Redesigning an antibody against a SAM-dependent methyltransferase

A protein surface that mixes charged and oily side chains poses a double problem: a binder must cover the oily parts while compensating any charged groups it takes away from water. The site considered here, on a SAM-dependent methyltransferase from Propionibacteriaceae, is such a surface.

The target sequence is: MSAQRAAAQCWQAIAAVLTGERPEPPARPDWRADSVADWLVSLGWDRQALGERRRHCQQERLVWPDRLPDDLASGLEFARYSALLAEVRRLLGVDGLPSAIHHGPRIIGPAEERLLREVPPHSVQS

The starting antibody Fv is: VH: QVQLQQSGPELVKPGASVKISCKASGYTSTDDNMNWVKQRPGQGLEWIGRIFFRGGFTNYSEKFKGKATLTADKSSSTAYMHLSSLTSVDSAVYFCARTGEGLSPRYPMEYWGQGTSVTVSS VL: DILLTQSPAILSVSPGERVSLSCRASQSVSKYLHWYQQRTNGSPRPLIKYATTLLSGIPSRFSGSGSGTDFTLNINSVESEDIADYFCQQAGSQYDTFGAGTKLELK

Structure prediction before any mutation:
């Protein structure tokens, strides 16, 4: 898989778990969290919209971030994906653990998503 | 405060192309977006697409993919729309517009250019 | 694509009348619906953001209501300067959409 195709898959995976949508990534994706965050904002998924989606999922006892679709998980560079997702969530204000409002069992997506939710914010970001 | 100045009217023949400019002035951020909107005479508004100055990301209405190409020059705060293979249905006024509350496309388009008339005649 | 259906297409009124303009979305757009006014030969300008919030400089006779799929723009007492086309716009997705508009005209 070419480096550009690997990055494109990663961008699409991040969009899928945060938004539930699968937008076409740009022609020359990179591995920078600020680039991915800017791209999500350009699609209408700014801090406010993602925060609202997160709150909605919490209120409805739905899993968020969403489960990573199997086709996007296949061949994914999980270490890079995990690091990138964690930083994107920090840049867009949706990092950290969900509130304790939800008392039922959580439907946790792939183990990678659980791990990403536990990554602490970086001290030097964008 | 923010003012959008568009290029002047275009009269062209079928099959030609045009490139419309939209220059932002006043107190603007380089992290802005620019929208393009078509309005045929006596008709409503059609959103064509949007470009972000930072990152160069574009979003196009499906109807305008292949017709319109959006570019921007961040250093001059100028956005451009190239319209190709013009026919009579492309005769319209074309507006540029940007949101008034920063980068997010979810805000209303508060700043509008004066419009650029494109007339395609045989 | 989210389809916005505005009704009526044309509304004839006398000054002082209360009018309501409808915009219905084909799927929920939450609060991310904006209203615009366009006078003859003018550029559009926003009146209402996020369905209900009046923008600065817009007369208080304008108001908006609704969320989700059903939205209304009200003009409490129409003035002659309000004769214009009115458009709703959704801004909740990757792509924006305008309604076809309502033309407000004098009887």

Binder residues are labelled heavy or light, and numbering is sequential along each chain, with no antibody scheme applied. Every structure described, and every gain, loss or tie, is a computational estimate rather than a measurement.

The first candidate carries heavy F57→V, in CDR-H2, where the phenylalanine lies against target W11, P26, D38, W39 and S42. What follows is a large predicted impairment of binding, so the starting design stays. The variant cannot be placed reliably on the target. Valine is hydrophobic too, but probably too short to span this patch.

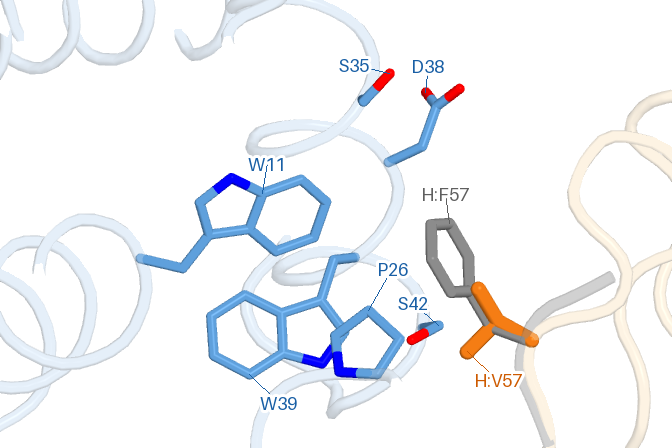
Heavy F57→V is overlaid on the earlier pose near target W11, P26, D38, W39 and S42, with the old side chain gray, the new one orange and the target blue. Throughout, dashed lines are the polar contacts of just the one model drawn; the text counts only contacts that most of the models share.

Heavy F57→E replaces the same ring with an acid. This binder is likely far looser than the starting design and is dropped. No dependable pose emerges here either. Glutamate gives up the flat aromatic face and would plausibly be repelled by target D38.

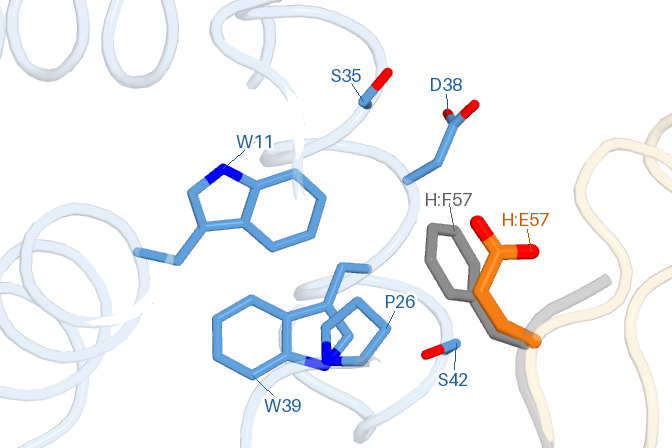
Heavy F57→E is overlaid on the earlier pose near target W11, P26, D38, W39 and S42.

Light K31→S, in CDR-L1, changes a lysine that forms a salt bridge with target E52. The modelled interaction gains strength, making this the best design so far. The pose shifts, and the serine has no consistent partner. Exposed salt bridges are often worth little because water competes for both charges, so shortening the lysine may cheaply allow a better fit elsewhere.

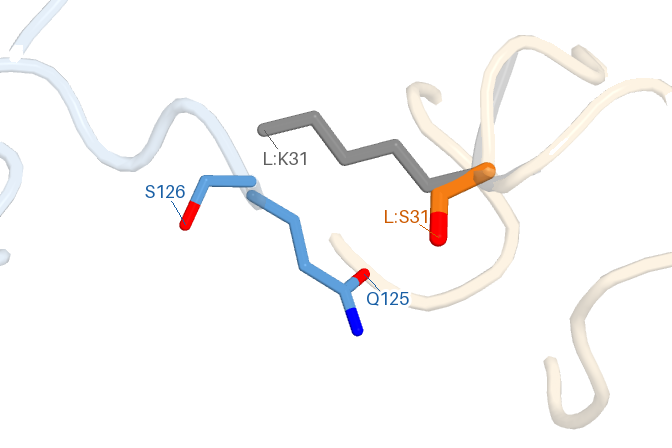
Light K31→S is shown near target Q125 and S126, with the old binder overlaid on the new pose.

The next candidate is heavy F57→I + heavy S104→G + light T53→V. The phenylalanine now touches target P26, D38, W39 and S42, the serine hydrogen-bonds to target D46, and the threonine has no regular contact. Probably, these swaps leave the binder holding much less tightly, and none is kept. No reliable pose is found. Loss of the ring is the natural suspect, given the earlier single swaps, though the other changes may contribute.

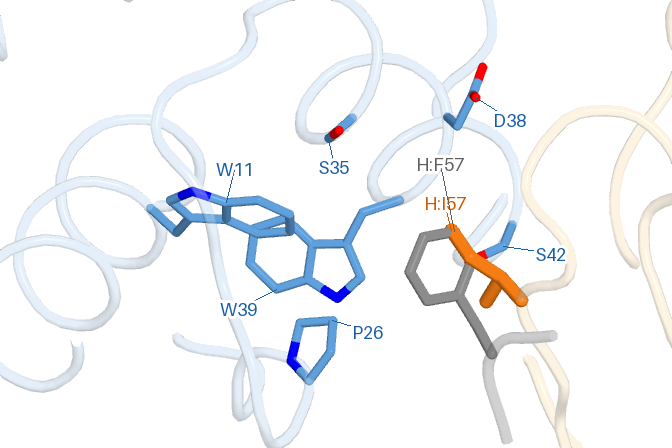
Heavy F57→I is shown among target W11, P26, D38, W39 and S42.

Heavy L103→Y + light G92→S changes a CDR-H3 leucine resting on target D38 and V41, and a CDR-L3 glycine with no steady partner. The predicted verdict is favorable, and both swaps are carried forward. Tyrosine touches the same residues as leucine, while the serine stays unengaged. The pose shifts, and heavy R106 gains a salt bridge with target D46. That bridge may explain the gain, but neither swap can be credited alone.

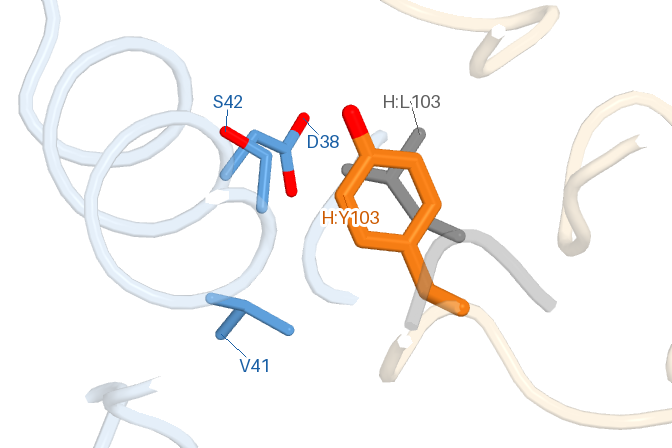
Heavy L103→Y is shown beside target D38, V41 and S42.

The binder is next changed by heavy R54→I + heavy Y103→K. The arginine, in CDR-H2, forms a salt bridge with target D38, and the tyrosine covers target D38 and V41. A large impairment is computed, so the pair is discarded. In a shifted pose, isoleucine touches target D34 and hydrogen-bonds through its backbone to target D38, while lysine meets target A37 and takes over the salt bridge. Heavy F52 and G55 gain contacts too. Apparently these do not repay what is lost, perhaps including the tyrosine's broad ring.

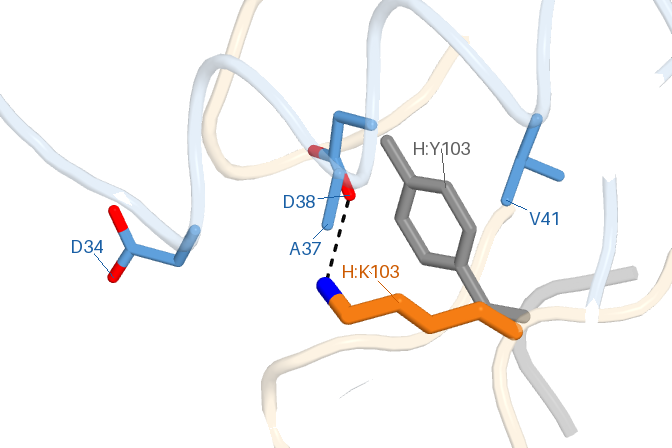
Heavy Y103→K is shown near target D34, A37, D38 and V41, with the old binder overlaid on the new pose.

Heavy R54→Y + heavy Y103→W + heavy Y107→V revisits those two neighbors of target D38 and also changes a CDR-H3 tyrosine with no lasting contact. The predicted interaction strengthens, and this becomes the best design so far. The binder adopts a different pose, with heavy Y54 against target D34 and D38 and its backbone hydrogen-bonded to the latter. Heavy W103 spreads over target A37, V41, R47, L91 and L92, hydrogen-bonds to target D38, and pairs backbone to backbone with target R47. Heavy V107 finds no partner. Tryptophan seems suited to this mixed surface, since its large ring system also carries a hydrogen-bond donor, although its effect is not isolated.

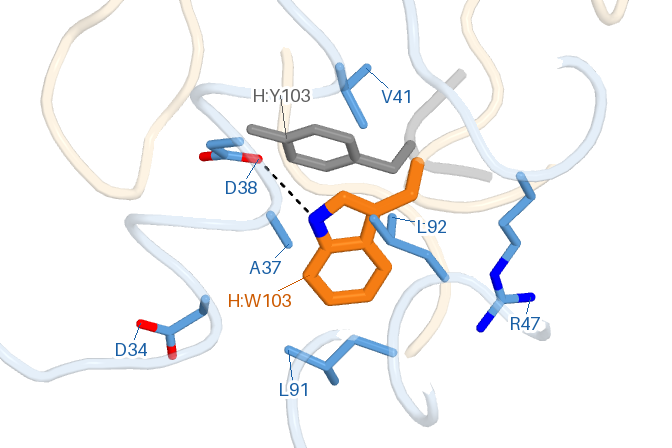
Heavy Y103→W is shown near target A37, D38, V41, R47, L91 and L92, with the old binder overlaid on the new pose.

Heavy D32→N, in CDR-H1, neutralizes an aspartate close to the similarly charged target D38. Probably, the binder holds about as tightly as before, and the swap is not adopted. Asparagine hydrogen-bonds to target D38. The original repulsion may be weak, or the new bond may merely replace one with water.

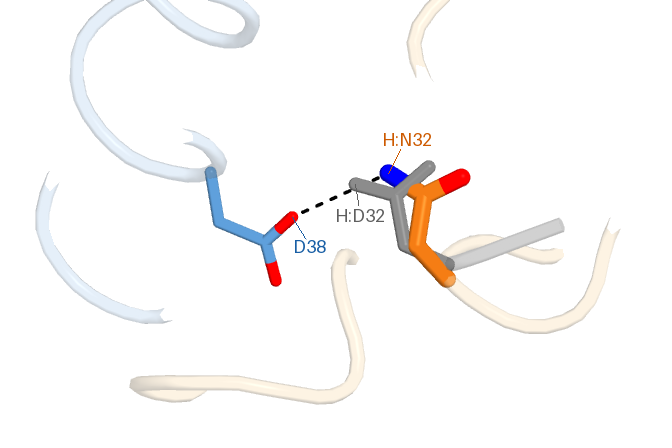
Heavy D32→N is shown beside target D38.

Heavy F52→L + heavy F57→H + light Y50→L changes three aromatic residues. Heavy F52 lies on target D38, V41 and S42, heavy F57 on the patch around target W11 and W39, and light Y50 on target G104 and P105. The computed verdict is strongly unfavorable, and the original rings stay. In a different pose, heavy L52 meets target E52, heavy H57 meets target Q48, and light L50 has no stable contact. This relocation suggests that at least some of those rings anchor the binder.

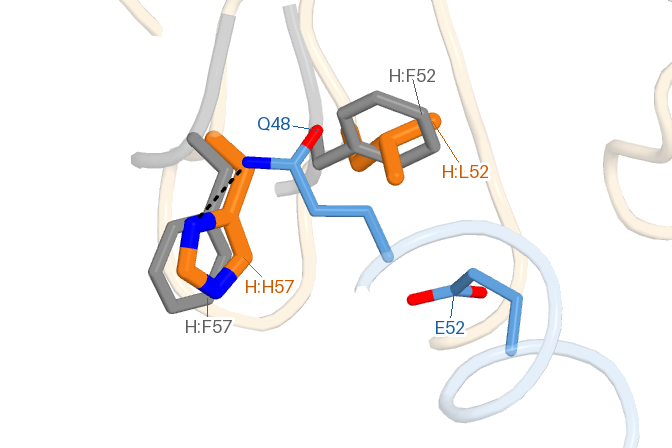
Heavy F57→H + heavy F52→L is shown near target Q48 and E52, with the old binder overlaid on the new pose.

Another candidate carries heavy S104→D + light Y50→Q + light S93→N. Heavy S104 only grazes target D46 and R47, light Y50 covers target G104 and P105, and light S93 has no regular partner. The predicted result is a severe impairment, and the candidate is set aside. Its pose is too uncertain to read. An added acid near target D46 and the loss of a ring against proline are both plausible causes.

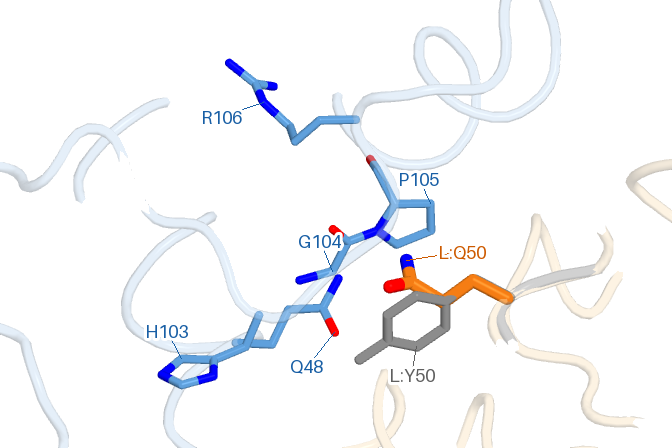
Light Y50→Q is overlaid on the earlier pose near target Q48, H103, G104, P105 and R106.

Heavy D32→S + heavy Y54→R alters the acid near target D38 and the tyrosine lying on target D34 and D38. The binder is likely much looser than the best design so far, which stands. In a different pose, serine has no steady contact and arginine restores the salt bridge with target D38. The contacts do not clearly explain the loss, but a charge pair evidently need not improve the prediction.

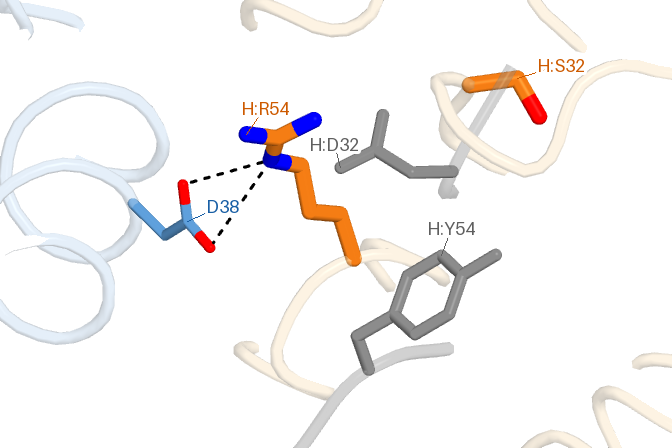
Heavy Y54→R + heavy D32→S is shown near target D38, with the old binder overlaid on the new pose.

Heavy S104→T + light T52→R changes the serine that brushes target D46 and R47, and a CDR-L2 threonine without a consistent partner. The modelled interaction keeps about the same strength, so neither swap is retained. Heavy T104 hydrogen-bonds to target D46 and Q48, while light R52 stays unengaged. Heavy R106 gains contact with target Q48, but heavy P105 loses target V41, so gains and losses may cancel.

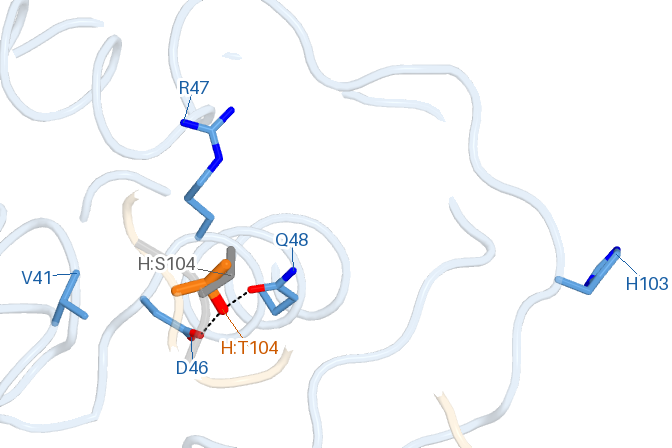
Heavy S104→T is shown among target V41, D46, R47, Q48 and H103.

Next comes heavy R106→Y + light S31→G + light Y50→R. Heavy R106 pairs with target D46 and hydrogen-bonds to the backbone of target G44. Light S31 by now touches target P105, as does light Y50. Probably, these swaps leave binding far weaker, and they are rejected. No trustworthy pose is obtained. The cost may come from losing the arginine's polar bonds, the light chain's packing, or both.

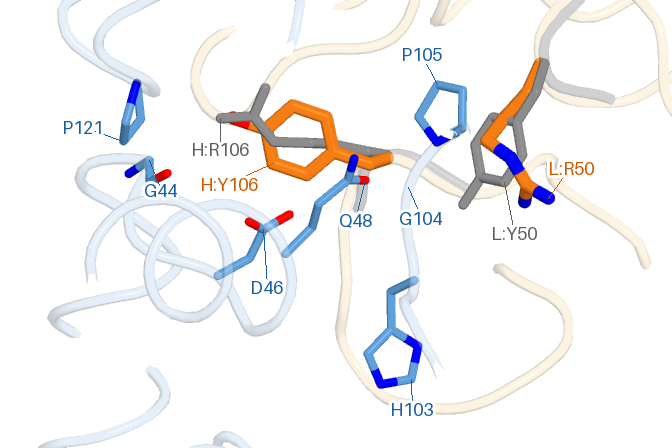
Heavy R106→Y + light Y50→R is overlaid on the earlier pose near target G44, D46, Q48, G104 and P105.

Light T53→G removes a CDR-L2 side chain that has no steady contact with the target. The predicted verdict is neutral, and threonine stays. Glycine finds no partner either, which suggests that this position contributes little.

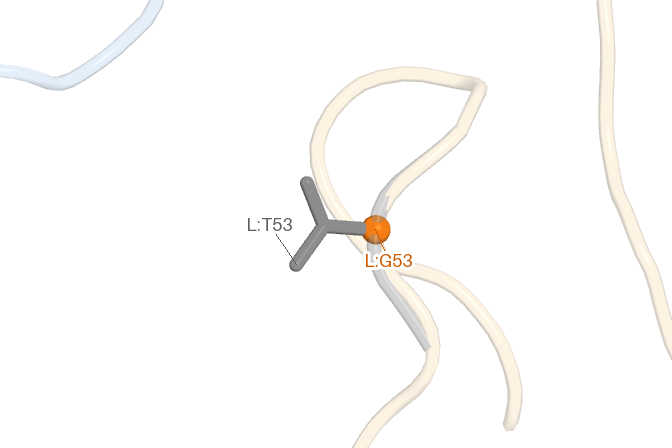
Light T53→G is shown with the old binder overlaid on the new pose and no target residue near enough to draw.

The best design overall is predicted to bind far better than the start, and its interface is modelled with confidence. It carries heavy R54→Y + heavy L103→W + heavy Y107→V + light K31→S + light G92→S.

Its sequence is: VH: QVQLQQSGPELVKPGASVKISCKASGYTSTDDNMNWVKQRPGQGLEWIGRIFFYGGFTNYSEKFKGKATLTADKSSSTAYMHLSSLTSVDSAVYFCARTGEGWSPRVPMEYWGQGTSVTVSS VL: DILLTQSPAILSVSPGERVSLSCRASQSVSSYLHWYQQRTNGSPRPLIKYATTLLSGIPSRFSGSGSGTDFTLNINSVESEDIADYFCQQASSQYDTFGAGTKLELK

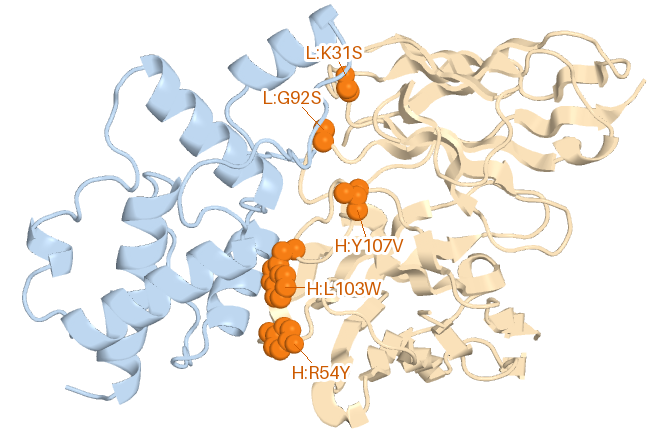
The whole final complex is shown with the target pale blue, the binder pale orange and the side chains that differ from the start as orange spheres.

For this target, the predictions favor broad aromatic side chains over the helix bearing target D38, V41 and S42. The evidence is clearest for heavy F57, where valine or glutamate alone is very costly. Heavy F52, Y54 and W103 complete the cluster, though their support comes from combined swaps. On similarly indirect evidence, the predictions favor arginine at heavy 106 for target D46 and G44, and a ring at light 50 against target P105. At light 31, small serine is preferred to lysine.

The changes to avoid are trading those rings for smaller or charged side chains, even when doing so offers a salt bridge with target D38. Extra hydrogen bonds at heavy 32 or 104 bring no clear predicted gain in the candidates tried.